The target is an anti-sigma factor antagonist from Armatimonadota.

Target sequence: MNAAQLTVNNRPTDKGALIEAVGEVDLTTVGQLREPVLEAVNNGSKSAVIVDLSRVDFIDSAGLALLVEARKRLAPDARPLHILLTPGRQPERVLRLGRFDTIMNLAYDFADIA

Starting antibody Fv, with each chain numbered sequentially: VH: QVQLQESGPGLVKPSETLSLTCTVSGGSISESKISWGWIRQPPGKGLEWIGSIYDDDITLYNPSLKSRVTISVDTSKNQFSLKMNSMTAADTAVYYCARSEEPDGSEPFSFKNIAFDYWGQGTLVTVSS VL: QSALTQPPSVSGAPGQRVAISCTGSSADAEDYGGVHWYQQLPRTAPKLLIYGNNKRPSGVPDRFSGSQSGTSASLVITGLQPEDEADYFCQSLDLSIFSLVFGTGTKVTVL

Modelled complex:
């Protein structure tokens, strides 16, 4: 079995902090995503956080828990959480099945994020 | 009415792989908004969720067991299965299969924590040399 | 992370009221499907008793009721009957690991 791999980059944008992930998010890789996500959550006063999962092939319960934690930390300040997805890929199917669309913002194109 | 029945070996040697099957009757394993799970209970102890398989072949596992567990579906036989490798004496337990149905009009973010409304009768698996 | 904690045992005479607590790690379990309860009679599979904190499946007597407040949930049995002697388990979602967790279990003894 090959070990899961994940690459994460983060940068500011005019729409908020953008965290871009490529690869697989599971218990062994989630720490690489968690660190920049929580940094963005903790450092912005009113800015949105955008987690780009559009090039992620797989997300498991560890990754889902991180998204819920980020949403909970942003909620007191009414800061938006946006998740970028590619239709039909595993992360989009998991998030839709779990109705994450009711507790955070799912988007399919960065241009559509307000 | 839906019924679930576990089948598989009652005795497994240490380090070997457990393979269990749950046969579903009185309903279709492919029914939408239904998930299928495995739960175990060591003798005289509490319940431990192993994992569940949801619509669209999405699986979620107990993180403490994920590295050695696979749950799969065979729709042609109306069955779902558990494989657990590297068995040890600590894995001795009654193994249950169970069904969860997403509640009608449920809370938006509830499918991952839906209740198990139908259970098989359980099968004891002993891990011994 | 935290397991759901239940008292190991409670007891009551027939006709009395008993309550079983379930304390856990998530204050917001209600937002994520709530707390479920199972009855396990000796040598049998668990049976769903309460779901979503306080809802009863068809066929469960109304002497069983559930509630939730903060990080704590409670199962109450009124009019205790001899057939209620069983083990009771709560269940919820642990959001810190996104995993279903069961409580430690409570044996109800009817005196």
């Amino acid at each position: 079995m090959n070990a899961a791999q994940l690459t994460v980059n983060n940068r500011p944008t005019d729409k908020g902090a953008l965290i871009e992930a490529v690869g697989e998010v599971d218990l062994t890789t989630v720490g690489q995503l968690r660190e920049p996500v929580l940094e963005a959550v903790n450092n912005g006063s009113k800015s949105a956080v955008i987690v780009d999962l559009s090039r992620v092939d797989f997300i498991d319960s560890a990754g889902l828990a991180l998204l819920v934690e980020a949403r909970k930390r942003l909620a007191p300040d009414a800061r938006p959480l946006h998740i970028l997805l590619t239709p039909g890929r595993q992360p989009e199917r998991v998030l839709r099945l779990g109705r994450f669309d009711t507790i955070m913002n799912l988007a399919y194109d960065f241009a559509d994020i307000a | 009415q839906v019924q679930l029945q576990e089948s598989g070996p009652g005795l497994v040697k240490p380090s070997e792989t457990l393979s269990l099957t749950c046969t579903v009757s009185g309903g279709s394993i492919s029914e939408s908004k239904i998930s299928w799970g495995w739960i175990r209970q060591p003798p005289g102890k509490g319940l431990e969720w192993i994992g569940s398989i949801y619509d669209d072949d999405i699986t979620l596992y107990n993180p403490s067991l994920k590295s050695r567990v696979t749950i799969s579906v065979d729709t042609s036989k109306n069955q779902f299965s558990l494989k657990m490798n590297s068995m040890t004496a600590a894995d001795t337990a009654v193994y249950y299969c169970a069904r969860s149905e997403e509640p009608d009009g449920s809370e938006p973010f509830s499918f991952k924590n839906i209740a198990f409304d139908y259970w098989g009768q359980g099968t004891l698996v002993t891990v011994s040399s | 992370q935290s397991a759901l904690t239940q008292p190991p045992s409670v007891s009551g005479a027939p006709g009395q009221r008993v309550a079983i607590s379930c304390t856990g790690s998530s204050a917001d379990a209600e937002d994520y499907g709530g707390v479920h309860w199972y009855q396990q009679l000796p040598r049998t599979a668990p049976k769903l008793l309460i779901y979503g904190n306080n809802k009863r499946p068809s066929g469960v007597p109304d002497r069983f009721s559930g509630s939730q407040s903060g990080t704590s949930a409670s199962l109450v049995i009124t009019g205790l009957q001899p057939e209620d002697e069983a083990d009771y388990f709560c269940q919820s979602l642990d959001l810190s690991i996104f995993s279903l967790v069961f409580g430690t279990g409570t044996k109800v003894t009817v005196l």

All structures and binding outcomes here are computed, not measured.

Round 1 makes the heavy-chain edit K112N, which is predicted to be neutral. Neither lysine nor asparagine keeps a steady hold on the target from this CDR-H3 position, so removing the charge seems to cost little. The starting design remains the incumbent.

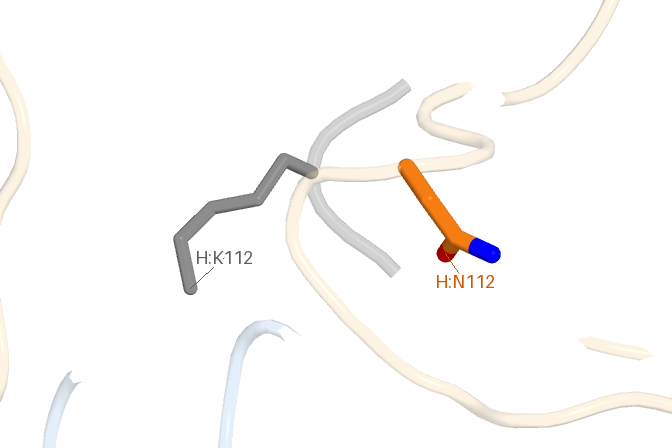
Heavy-chain K112N, with the old side chain gray and the new one orange; target residues, blue in the close-ups, are too distant to be drawn here. Throughout, dashed lines are the polar contacts of just the one model drawn; some don't hold up in repeat predictions, and the text doesn't count them.

Round 2 combines heavy-chain L60Q with light-chain S96I and I97N, and scores far below the incumbent. Beforehand, the CDR-H2 leucine rests against target S61, while the two CDR-L3 residues only graze the helix around target A65. The variant cannot be placed reliably on the target, so its contacts do not reveal which edit is responsible.

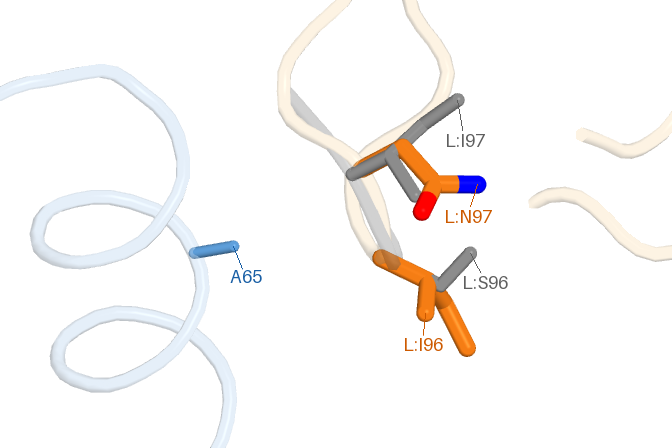
Light-chain S96I and I97N, overlaid on the earlier complex beside target A65.

In round 3, heavy-chain I58W, P108K and K112H are predicted to be severely damaging. Heavy-chain I58 in CDR-H2 lies against target R93, V94 and L97, whereas heavy-chain P108 just brushes target R99 and T102. Tryptophan may be too bulky for the isoleucine's place, but with three edits and no dependable model of the complex, that is conjecture.

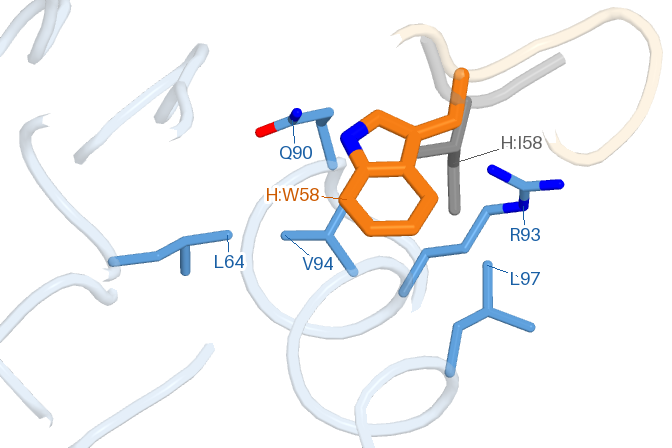
Heavy-chain I58W among target L64, Q90, R93, V94 and L97.

Round 4 tries heavy-chain I58R and F111T with light-chain L95Y, a set predicted to impair binding sharply. The arginine puts a positive charge where isoleucine meets target R93, and the threonine removes a ring that covers target L97 and G98. Either could hurt, though the variant's placement is too uncertain to tell. Light-chain L95 has only marginal contacts to lose.

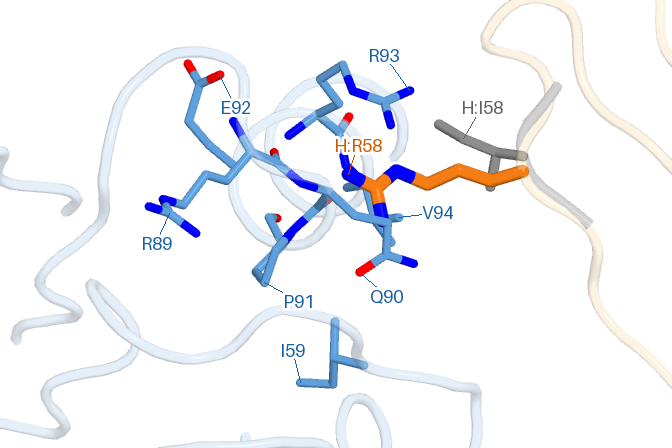
Heavy-chain I58R, overlaid on the earlier complex near target I59 and R89 through V94.

Round 5 brings heavy-chain E31S and E101G together with light-chain E30D, and is predicted to be beneficial. None of the three glutamates engages the target steadily. The shorter aspartate in CDR-L1 forms salt bridges with target R71 and K72, while light-chain D28 loses its own bridge to K72 and heavy-chain K112 settles against target R99. Better charge pairing may explain the gain, although the heavy-chain edits could contribute indirectly. All three pass into the new incumbent.

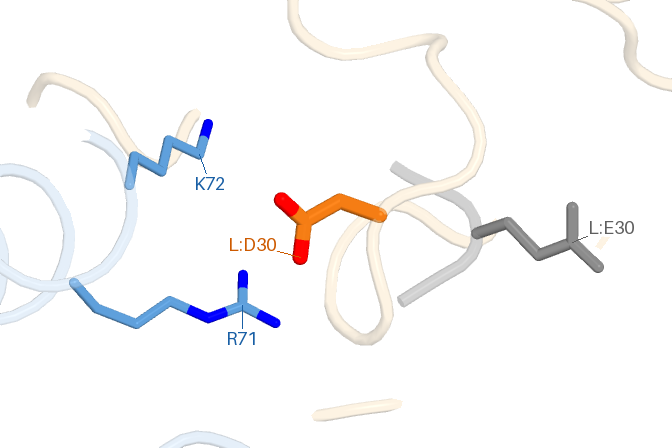
Light-chain E30D with target R71 and K72.

Round 6 introduces heavy-chain D57I and F109W plus light-chain D30Q, and the result is predicted to be strongly deleterious. Glutamine lacks the charge that pairs with target R71 and K72, and tryptophan enlarges a CDR-H3 ring that sits against target L97. Both are plausible liabilities, but no trustworthy bound arrangement emerges to distinguish them.

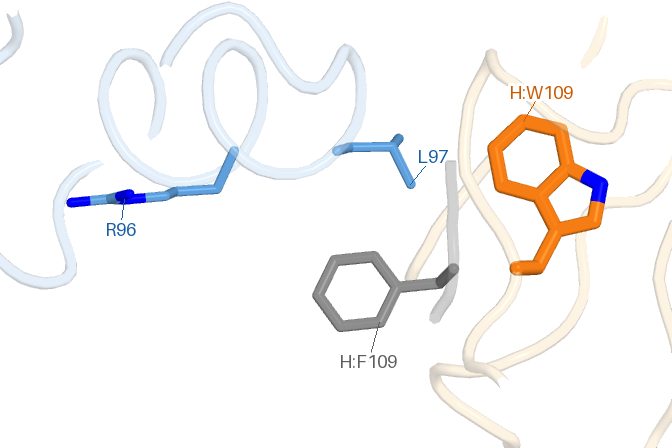
Heavy-chain F109W near target R96 and L97.

With heavy-chain F111T and light-chain D30G and Y32P, round 7 scores far below the incumbent. Light-chain Y32 normally hydrogen-bonds to the backbone of target G98 and R99 and leans on target G98, F100 and I103. The edits remove that tyrosine, the aspartate's salt bridges and the heavy-chain ring over target L97. Losing so much at once may be why the variant finds no convincing position on the target.

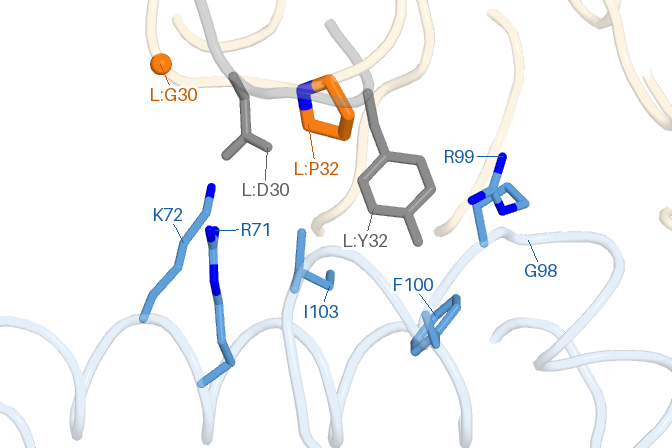
Light-chain Y32P and D30G, overlaid on the earlier complex with target R71, K72, G98, R99, F100 and I103.

Round 8 makes heavy-chain L60F, G105F and K112F, which together are predicted to improve binding. Heavy-chain F60 presses against target L64 and V94, where leucine made only glancing contact. Heavy-chain F105 gains packing and a backbone hydrogen bond with target R99, and heavy-chain position 112 moves from target R99 to G98. Because glycine has no side chain, it can leave room for a flat ring to approach the backbone.

The binder also shifts. Heavy-chain F109 gains target V68 and F100 and a backbone hydrogen bond with target G98, while heavy-chain F111 and light-chain Y32 lose their hydrogen bonds to target L97 and G98, respectively. Broader nonpolar coverage is a likely reason for the gain, though no edit is isolated. All three phenylalanines are carried forward.

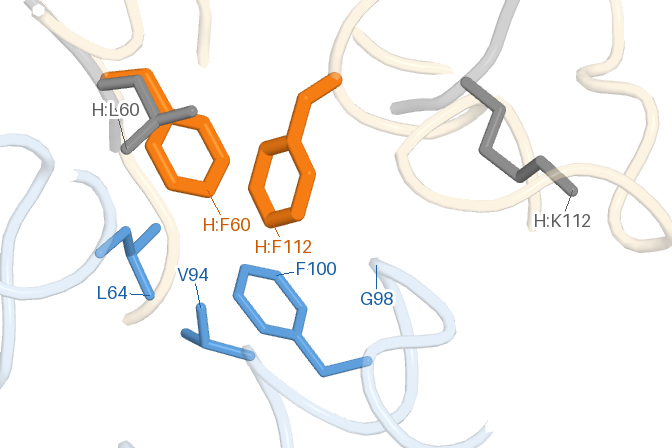
Heavy-chain K112F and L60F with target L64, V94, G98 and F100.

In round 9, heavy-chain E107A, F111L and F112Q are predicted to be highly damaging. The alanine skims target R99 as the glutamate does, and the leucine keeps contact with target L97. The clearest difference is that glutamine only brushes target V94, G98 and F100, where the ring sits firmly on G98. That loss is the leading suspect.

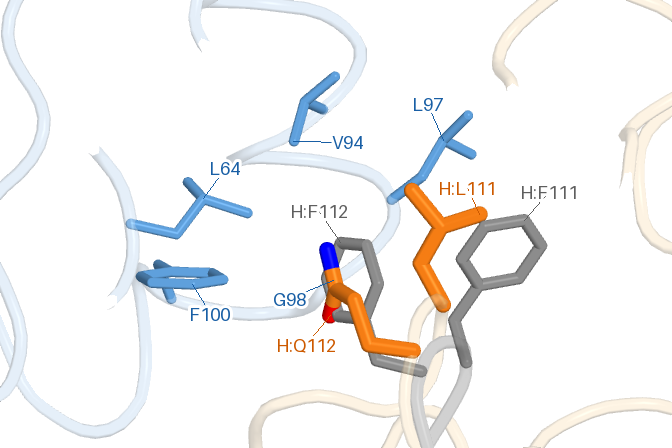
Heavy-chain F112Q and F111L beside target L64, V94, L97, G98 and F100.

Round 10 pairs heavy-chain F109Y and F112L with light-chain D28S, and is predicted to impair binding greatly. The tyrosine preserves the contacts with target V68, F100 and I103 and the backbone bond to target G98. The leucine, however, loses hold of G98, and the serine gives up a salt bridge to target K72 that light-chain D28 has regained in the incumbent. Either loss could matter, as could placing a hydroxyl among nonpolar residues.

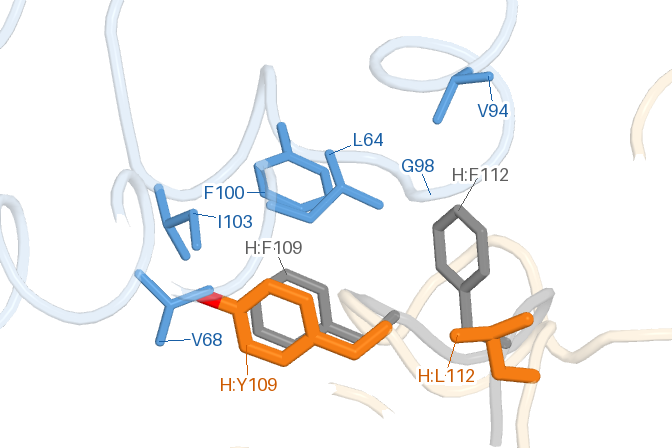
Heavy-chain F109Y and F112L amid target L64, V68, V94, G98, F100 and I103.

Heavy-chain F105Y and E107W and light-chain I97Q make up round 11, which scores far below the incumbent. The tyrosine keeps only a faint contact with target R99, without the backbone hydrogen bond, and the tryptophan finds no lasting partner. The light-chain glutamine grazes target S61 and A65 much as isoleucine does. A loosened CDR-H3 around R99 is one possible explanation.

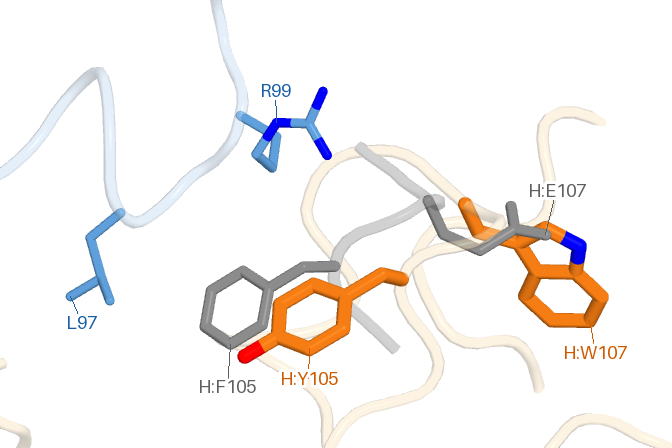
Heavy-chain F105Y and E107W near target L97 and R99.

Round 12 tests heavy-chain Y54F alone, and it is predicted to be deleterious. This CDR-H2 ring lies on target L97 with or without its hydroxyl. Elsewhere, heavy-chain F105 stops packing against target R99, but the local contacts do not explain the decline.

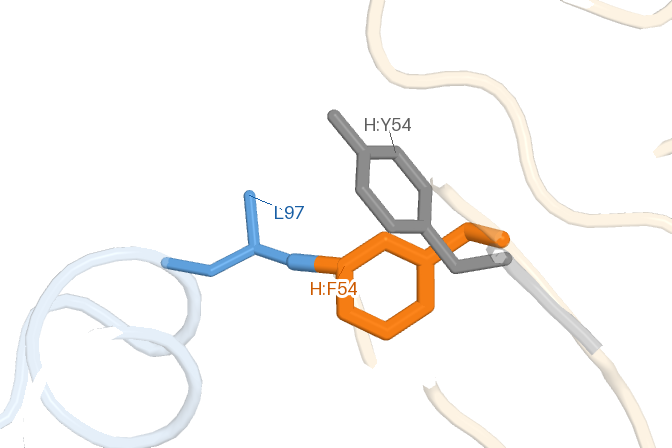
Heavy-chain Y54F beside target L97.

Round 13 applies heavy-chain S106Q, E107Y and F112N, a combination predicted to be very damaging. The first two edits give up light contacts with target R99, and the third loses the packing on target G98. Asparagine is tolerated here in round 1, where it replaces an idle lysine; now it replaces an engaged ring, which probably makes it costlier.

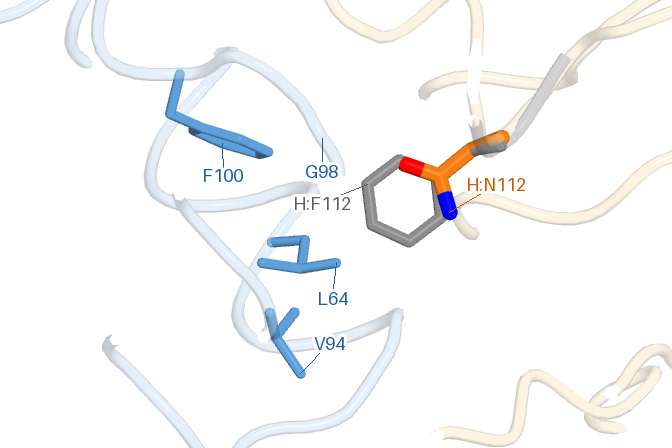
Heavy-chain F112N with target L64, V94, G98 and F100.

In round 14, heavy-chain E107D with light-chain L95W and F98Y scores far below the incumbent. Light-chain F98 nestles against target S61, L64 and F100, whereas the tyrosine meets only target A65. Heavy-chain F109 also loses target F100, I103 and its backbone bond to G98. The other two edited positions are peripheral before and after. The added hydroxyl or the tryptophan's bulk may unsettle both rings on this nonpolar patch.

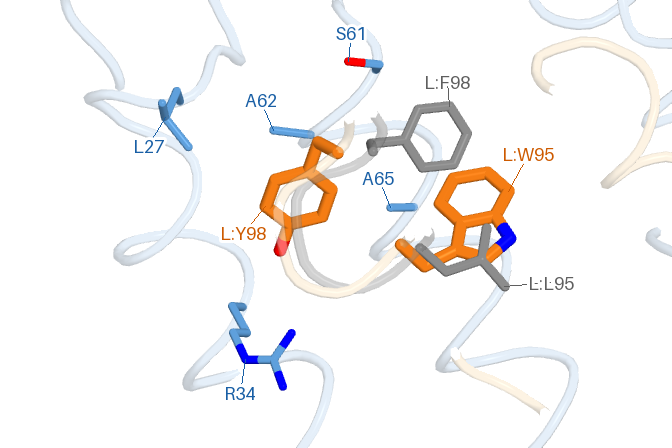
Light-chain F98Y and L95W with target L27, R34, S61, A62 and A65.

Round 15 tests heavy-chain Y54L alone, and it is predicted to be advantageous. Leucine keeps the contact with target L97. Heavy-chain D56 takes over the salt bridge to target R93 from its neighbor D57 and adds a backbone hydrogen bond, while heavy-chain K66 reaches target F58. Heavy-chain F60 and F105 lose their packing on target V94 and R99, respectively. Since phenylalanine scores below tyrosine here, losing the hydroxyl is unlikely to be the benefit; a smaller, nonaromatic side chain may let CDR-H2 settle differently. The edit is kept.

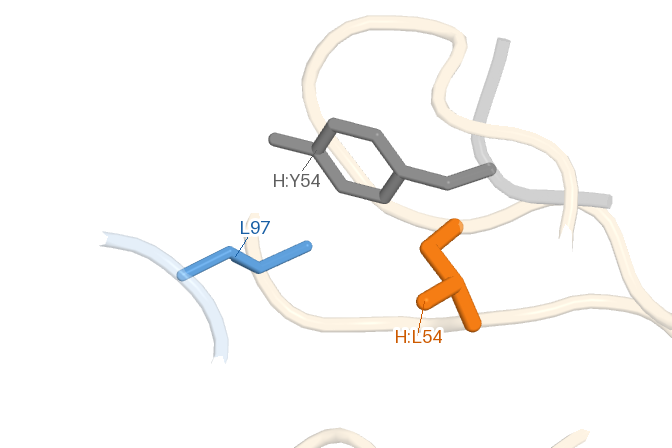
Heavy-chain Y54L beside target L97.

The resulting incumbent is the best design overall, scoring far above the start with a confidently modelled interface. It carries heavy-chain E31S, Y54L, L60F, E101G, G105F and K112F, and light-chain E30D.

Final sequence: VH: QVQLQESGPGLVKPSETLSLTCTVSGGSISSSKISWGWIRQPPGKGLEWIGSILDDDITFYNPSLKSRVTISVDTSKNQFSLKMNSMTAADTAVYYCARSGEPDFSEPFSFFNIAFDYWGQGTLVTVSS VL: QSALTQPPSVSGAPGQRVAISCTGSSADADDYGGVHWYQQLPRTAPKLLIYGNNKRPSGVPDRFSGSQSGTSASLVITGLQPEDEADYFCQSLDLSIFSLVFGTGTKVTVL

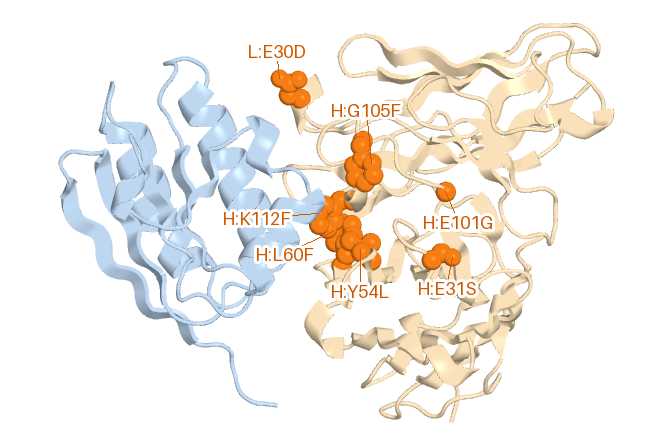
The final complex, with the target pale blue, the binder pale orange and side chains that differ from the start as orange spheres.

For this target, the predictions favor a nonpolar center flanked by paired charges. Phenylalanines at heavy-chain 109 and light-chain 98 together cover target L64, V68, F100 and I103, while those at heavy-chain 111 and 112 cover the stretch at target L97 and G98. Aliphatic side chains suit heavy-chain 54 and 58 beside L97, though Y54L is the only gain traced to a single edit. Around this center, heavy-chain D56 pairs with target R93, framework heavy-chain K66 with target D26 and D60, and light-chain D28 and D31 with target K72. Heavy-chain F60 and F105 and light-chain D30 arrive in favorable combinations but are not among the final design's main contacts.

The predictions disfavor phenylalanine at heavy-chain 54. With less certainty, because these edits come in groups, they also argue against bulk or positive charge at heavy-chain 58, smaller or polar replacements for heavy-chain F111 and F112, hydroxyls or larger rings on the central phenylalanines, and removal of the CDR-L1 aspartates facing target K72.